# Side-chain swaps in a minibinder against a Holliday junction resolvase

The target was a Holliday junction resolvase from Acetobacteraceae, a type of enzyme that cuts four-way DNA junctions. The sequence used may represent one domain of the protein.

Target sequence: MLLALDLSTHTGWAAAEPSDVPRAGVWHLRGDGIGAYGTALQDCLDDLHKLCRFTRVVMEAPLPPGAQTHAATARIQLGLAAAVEMWAYQLSIPCQEASASTVRKAVIGNGRAKKDDVMAWVRRKGWSAIDDNAGDALALWEYARHRGPMQMRSAA

The starting design was a helical minibinder of 89 residues: MTPAEREEKYRAPIRVAFEFHSMIRDFKARERDLRERGGPGAERDAERAAFRVRSLRELLEIIEAEAPLSNPEVARLHPEVLAEIEASR

The predicted pose of the binder on its target:
Amino acid sequence: MLLALDLSTHTGWAAAEPSDVPRAGVWHLRGDGIGAYGTALQDCLDDLHKLCRFTRVVMEAPLPPGAQTHAATARIQLGLAAAVEMWAYQLSIPCQEASASTVRKAVIGNGRAKKDDVMAWVRRKGWSAIDDNAGDALALWEYARHRGPMQMRSAA
Amino acid sequence: MTPAEREEKYRAPIRVAFEFHSMIRDFKARERDLRERGGPGAERDAERAAFRVRSLRELLEIIEAEAPLSNPEVARLHPEVLAEIEASR
């Protein structure tokens, strides 16, 4: 199966075989500091992997250095990305990334699409998302399902 | 759909559901044990166990939507899953 992740303390996920209707959800990561957040994320990944048996993972690319003005948010975003990369590496699962603007341009037709535009797109697909975190994960999943491993940037 | 076709369609999700129910039971016991004994890091480890239970329950809702144990034909094929649900209450 293909897994797509929108990484934050409210991590959105989307999962299916590329030809199937995707499932989506949100993990509300809890704890004090990136060690707790990263551990909670890897625990969730382990459990979802038991159900889905992932062969490929894609995540939203972290913002470039200097684009994030809040140091604590930047640390969390990079730390969660590293936790996913480590988890995928240990299981020999390819891990790739794409920027939010690239995904929204390809999937919705507007690289500057807002969260309401993403949610409207999810509804037009006939899919469900509990919030914009799950919606962004679905958009990334849709982007990636038509693209092979060599057509997307490796996270590593 | 025949019972054999239903079992084949749902075999892997039903076995994963059985495992998740067993894990929920174990993590609930772990949480309870940690909160009773206390000590350094026990509250943090208990919270991690509680979080795992909540996450697993969300995954079980997904499995139920695809292979509803409320369907008598599915339930009859998998009595061990029904017993595990009762044990996890």

The site centred on a target helix running from T39 to L51, which offered acidic D43 and D47, basic K50, and nonpolar A40, C44, L48 and L51. Beside it lay strand residues, including W13, R23, W27 and H28, and a loop carrying L29 and R30.

All structures and binding changes described here were computed, and none was measured in the lab. Each candidate was made from, and compared with, the parent sequence, meaning the best design up to that point.

## Candidate 1: F20Y

F20, in the binder's first helix, rested against target K50. With F20Y, predicted affinity for the target improved greatly, and the swap entered the parent sequence.

Tyrosine kept the K50 contact, also packed against target D47, and hydrogen-bonded to the D47 backbone. The likely benefit was that its hydroxyl added a polar anchor without sacrificing the aromatic ring.

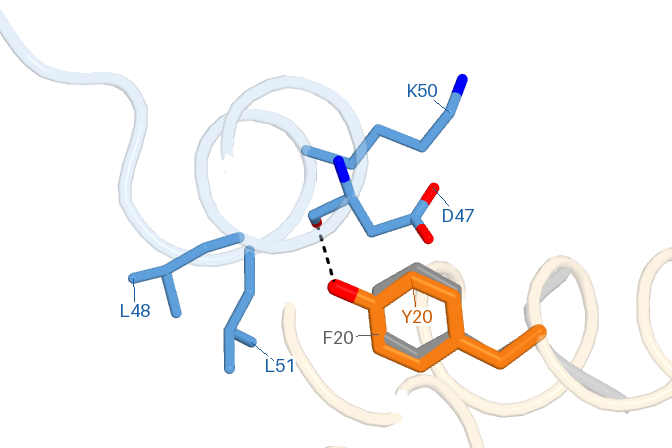
Binder swap F20Y near target D47, L48, K50 and L51, with the old side chain in gray, the new one in orange and target residues in blue. These views use one predicted model apiece and draw its polar contacts as dashes; the text goes by what most predictions agree on, which may be fewer bonds.

## Candidate 2: L59K

L59, in the binder's second helix, lay against target D47 and L48. Relative to the parent sequence, L59K sharply weakened the predicted association and was dropped.

The variant could not be placed on the target with confidence. Although lysine might seem a good partner for D47, this position probably needed a nonpolar side chain, and burying a charge beside L48 would be costly.

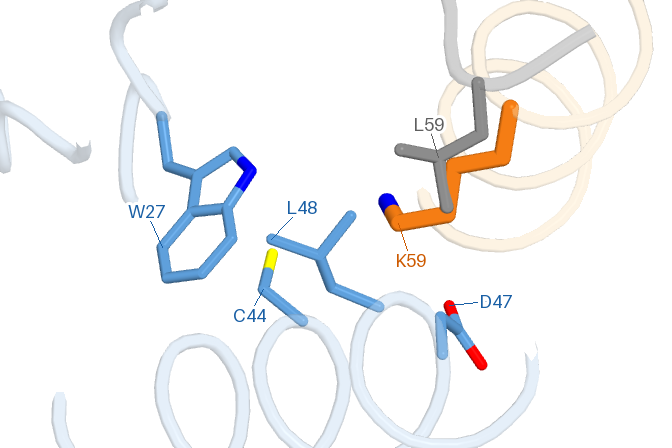
Binder swap L59K with target W27, C44, D47 and L48.

## Candidate 3: M23Q

M23, in the binder's first helix, leaned on target K50. When introduced, M23Q severely impaired modelled binding, so methionine stayed.

Glutamine only grazed target D47 and K50. It is similar to methionine in length, but its polar amide was presumably a poorer cover for the hydrocarbon stem of the lysine.

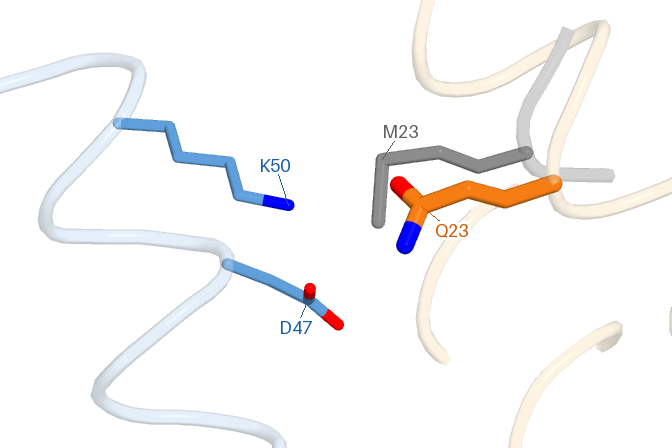
Binder swap M23Q with target D47 and K50.

## Candidate 4: F51L and L56F

In the binder's second helix, F51 sat on target A40 and C44, and L56 on target D47. The F51L/L56F mutant looked like a big step backward in the predictions and was set aside.

No reliable binding arrangement emerged. Leucine may have underfilled the space over A40 and C44, or phenylalanine may have crowded D47, but the two effects could not be separated.

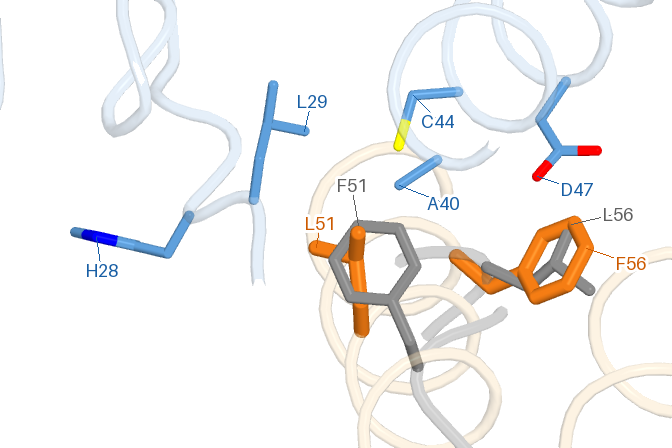
Binder swaps F51L and L56F with target H28, L29, A40, C44 and D47.

## Candidate 5: L59N

Binder L59 still packed against target D47 and L48. Once L59N was in place, the binder was expected to hold the target far more loosely, and leucine was retained.

Asparagine merely brushed target D47, L48 and L51, and binder E19 stopped packing against target K50. Since a neutral polar residue also fared badly here, the loss of leucine's hydrophobic packing seemed a fuller explanation than charge alone.

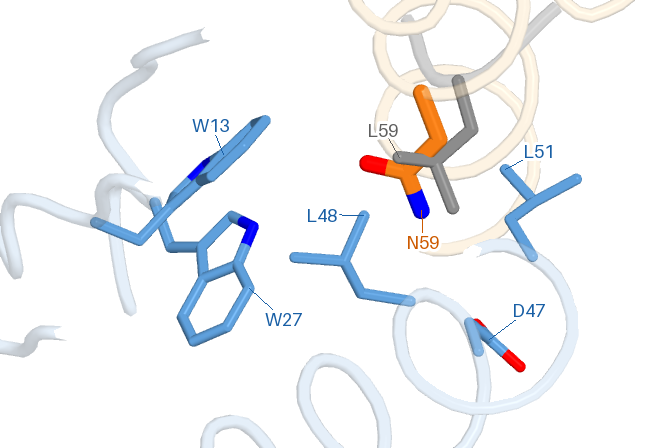
Binder swap L59N with target W13, W27, D47, L48 and L51.

## Candidate 6: V16T, M23G and R54K

In the binder's first helix, V16 touched target K50 and L51, and M23 touched K50. R54, in the second helix, sat close to the like-charged target R30. With V16T, M23G and R54K together, computed affinity worsened greatly, and none was kept.

Threonine preserved valine's contacts, but neither G23 nor K54 engaged the target consistently. Binder E19 also lost its packing and salt bridge with target K50. Stripping cover from K50 would fit the M23Q result, and glycine can destabilize a helix, though no single swap could be blamed.

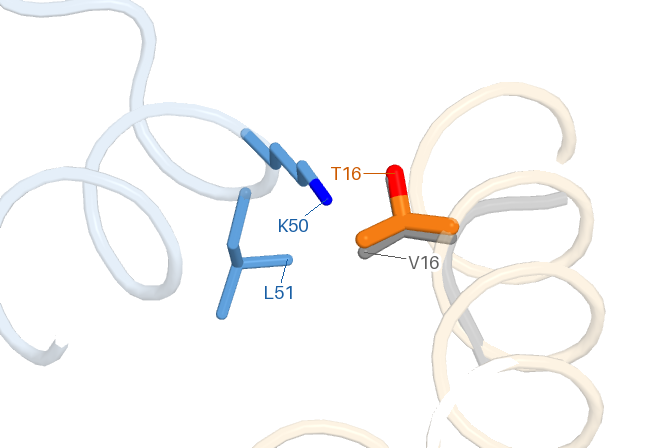
Binder swap V16T with target K50 and L51.

## Candidate 7: R54E and H78R

Binder R54 faced the positive charge of target R30, while H78, in the third helix, had no lasting target contact. Compared with the parent sequence, R54E with H78R strengthened the predicted association, and both were carried forward.

E54 formed a salt bridge with target R30, and binder F51 gained packing against target H28, L29 and R30. R78 made no steady contact. Turning repulsion into attraction plausibly let the helix settle against the loop, although neither swap was tested alone.

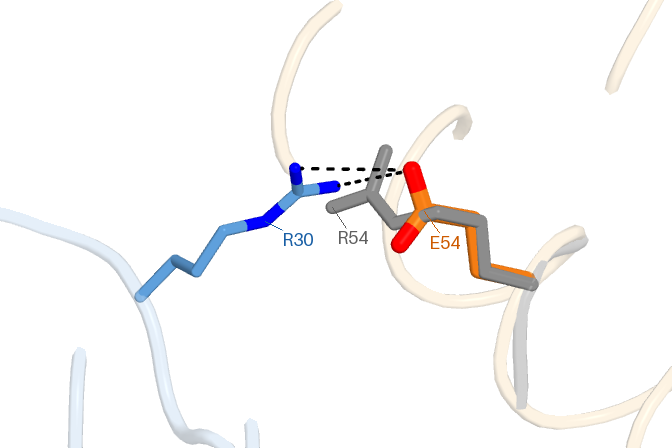
Binder swap R54E with target R30.

## Candidate 8: L59N, I62F and E66Q

Along the binder's second helix, L59 contacted target D47 and L48, I62 contacted target W13, and E66 formed a salt bridge with target R23. Introducing L59N, I62F and E66Q badly impaired predicted binding, and the parent sequence stood.

The model found no dependable placement for the binder. L59N had already been very damaging alone and may have sufficed, so little could be learned about the larger ring at 62 or the missing charge at 66.

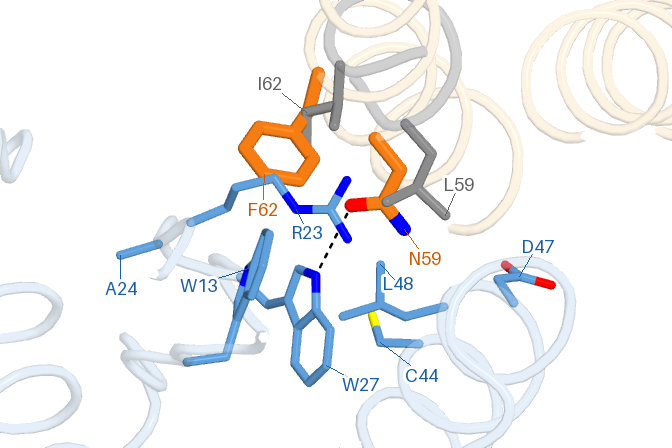
Binder swaps I62F and L59N with target W13, R23, A24, W27, C44, D47 and L48.

## Candidate 9: A50F, L56N and E66Q

Binder A50, also in the second helix, scarcely reached target R30. L56 packed on target D47, and E66 paired with target R23. In the model, the A50F/L56N/E66Q mutant looked like a major setback, and it was discarded.

F50 still only skimmed R30, while N56 packed against D47 and hydrogen-bonded to it. Q66 had no stable contact, and binder M23 came away from target K50. The new hydrogen bond apparently could not offset the other changes, including the lost salt bridge.

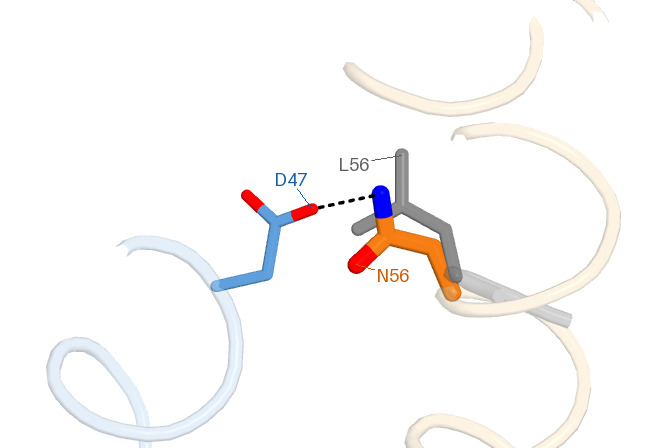
Binder swap L56N with target D47.

## Candidate 10: R52S and L56Q

R52, in the binder's second helix, packed against target D43 and formed salt bridges with D43 and D47. Binder L56 also touched D47. With R52S and L56Q in place, the binder was predicted to bind much more loosely, so neither was adopted.

The binder's position on the target became uncertain. Serine has neither the reach nor the charge to bridge the aspartates, a likely cause, though the polar swap at 56 may have contributed.

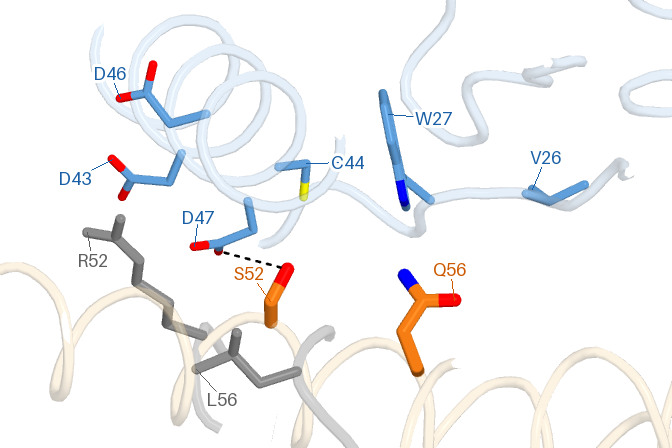
Binder swaps R52S and L56Q with target V26, W27, D43, C44, D46 and D47.

## Candidate 11: P13L, S55T and L56I

P13, in the binder's first helix, had no regular target contact. In the second helix, S55 lightly touched target W27 and C44, and L56 rested on target D47. With P13L, S55T and L56I, expected affinity improved, and all three joined the parent sequence.

T55 packed against C44, I56 kept the D47 contact, and L13 just reached target R23 and L51. Threonine's extra methyl may have filled a small gap, and replacing proline may have steadied the first helix. The gain could be credited only to the set.

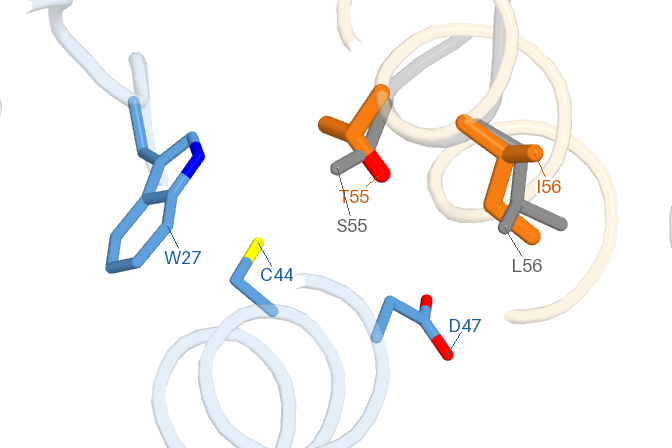
Binder swaps S55T and L56I with target W27, C44 and D47.

## Candidate 12: F51Y and E54W

Binder F51 lay against target H28, L29, R30, A40 and C44, and binder E54 paired with R30. Relative to the parent sequence, F51Y with E54W greatly weakened the modelled association and was not kept.

Y51 hydrogen-bonded to the target H28 backbone, but retained packing only on R30 and A40. W54 made no steady contact. Elsewhere, binder E66 gained packing on target R23, while binder Y20 lost its packing on target D47. The lost R30 salt bridge and poorer ring fit probably outweighed these additions.

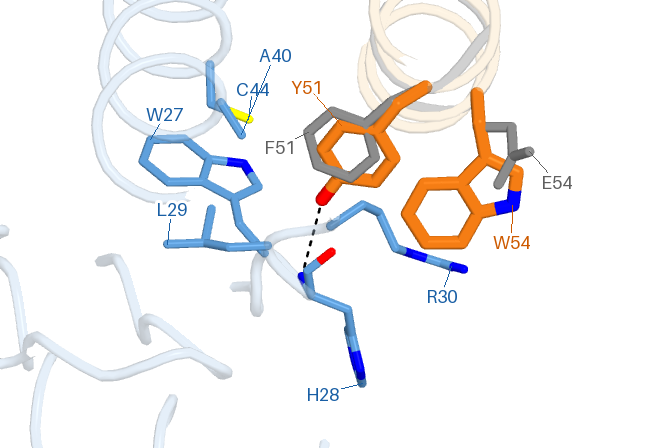
Binder swaps F51Y and E54W with target W27, H28, L29, R30, A40 and C44.

## Candidate 13: R52N and L59W

Binder R52 bridged target D43 and D47, and binder L59 packed against target D47 and L48. When introduced together, R52N and L59W heavily impaired computed binding, and both were dropped.

No trustworthy complex was obtained. Asparagine removed the positive charge, and tryptophan, though hydrophobic, may have been too bulky for leucine's place. Either could have accounted for the result.

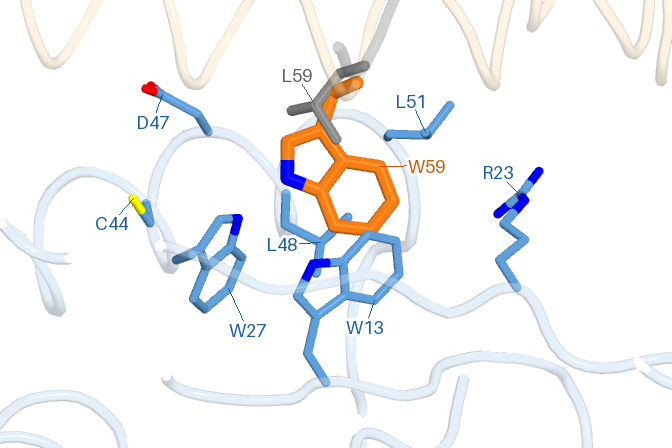
Binder swap L59W, with the variant overlaid on the earlier design's pose, beside target W13, R23, W27, C44, D47, L48 and L51.

## Candidate 14: Y20F, F51R and E66P

Binder Y20 now hydrogen-bonded to the backbone of target D47 and L51, and packed against both and K50. Binder F51 covered target H28, L29, R30, A40 and C44, and binder E66 paired with target R23. The Y20F/F51R/E66P mutant looked like a long step backward computationally and was rejected.

F20 kept packing on K50 and L51 but lost the hydrogen bonds. R51 packed only against R30, bringing like charges together, and P66 hardly touched R23. All three swaps removed interactions and probably shared the cost, with proline perhaps also distorting the helix.

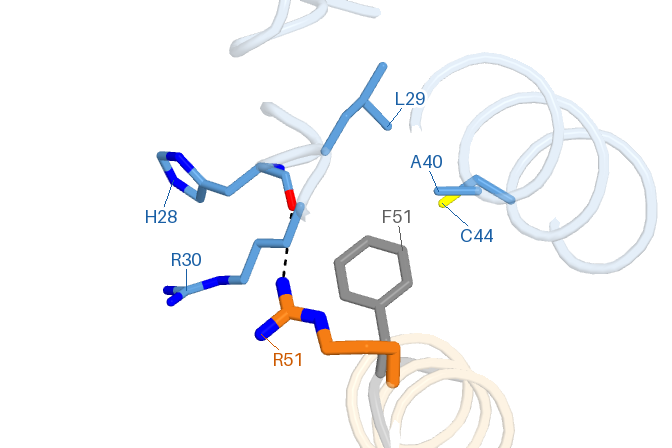
Binder swap F51R with target H28, L29, R30, A40 and C44.

## Candidate 15: R52G

Binder R52 still formed salt bridges with target D43 and D47. Once R52G was made, the binder was predicted to bind far more loosely, and arginine was retained.

The model could not settle on a bound arrangement. This lone swap showed that the prediction depended on R52. Glycine may also have loosened the helix, but the serine and asparagine candidates were consistent with lost charge pairing as a common cause.

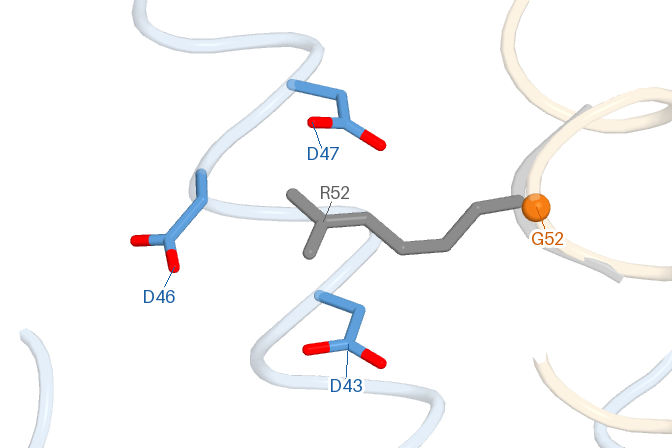
Binder swap R52G, with the variant overlaid on the earlier design's pose, beside target D43, D46 and D47.

## Candidate 16: T55L and I62V

Binder T55 packed against target C44, and binder I62 against target W13 and R23. With T55L and I62V, predicted affinity worsened sharply, leaving the parent sequence unchanged.

The variant had no convincing placement on the target. Leucine may have overfilled the space by C44, or valine may have fallen short of W13 and R23, but neither was tested separately.

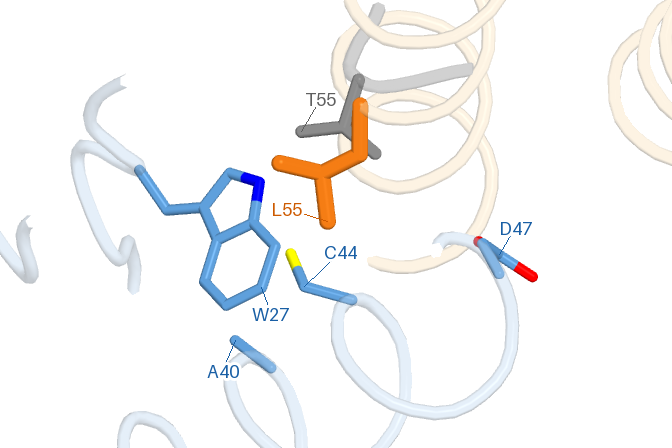
Binder swap T55L with target W27, A40, C44 and D47.

## The resulting design

The best design was candidate 11, carrying P13L, F20Y, R54E, S55T, L56I and H78R. It had a confidently modelled interface and was predicted to bind far better than the starting design.

Final sequence: MTPAEREEKYRALIRVAFEYHSMIRDFKARERDLRERGGPGAERDAERAAFRVETIRELLEIIEAEAPLSNPEVARLRPEVLAEIEASR

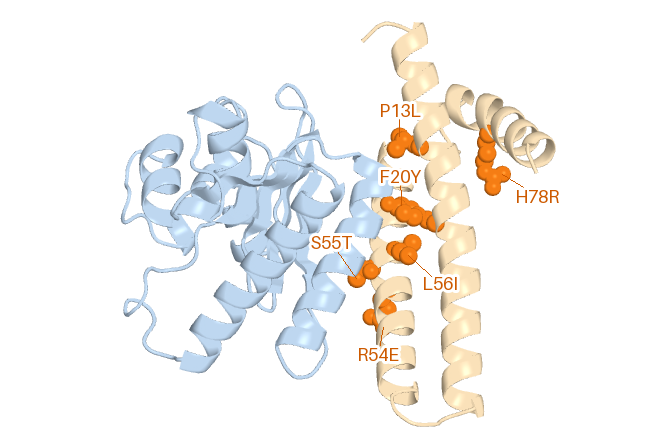
The whole final complex, with the target in pale blue, the binder in pale orange and side chains that differ from the start as orange spheres.

## What the predictions favored for this target

The clearest evidence came from single swaps in the binder. The predictions favored tyrosine at 20 to hydrogen-bond with the target helix backbone, methionine at 23 to cover target K50, arginine at 52 to bridge target D43 and D47, and leucine at 59 against target D47 and L48.

Combined swaps gave less certain support for phenylalanine at binder position 51, between the target's loop and helix, and for a small threonine at 55 against target C44. They also suggested aliphatic side chains at 56 and 62, against target D47 and W13 respectively, and glutamates at 54 and 66, opposite target R30 and R23. Binder V16 and I63 on target L51, and binder R48 paired with target D43, completed the modelled interface, though their individual importance was untested.

The predictions disfavored polar replacements at binder positions 23 and 59 and removal of R52. More tentatively, they argued against positive charge facing target R30, extra bulk at 55, 56 or 59, and gaining a hydrogen bond at the expense of existing packing or salt bridges.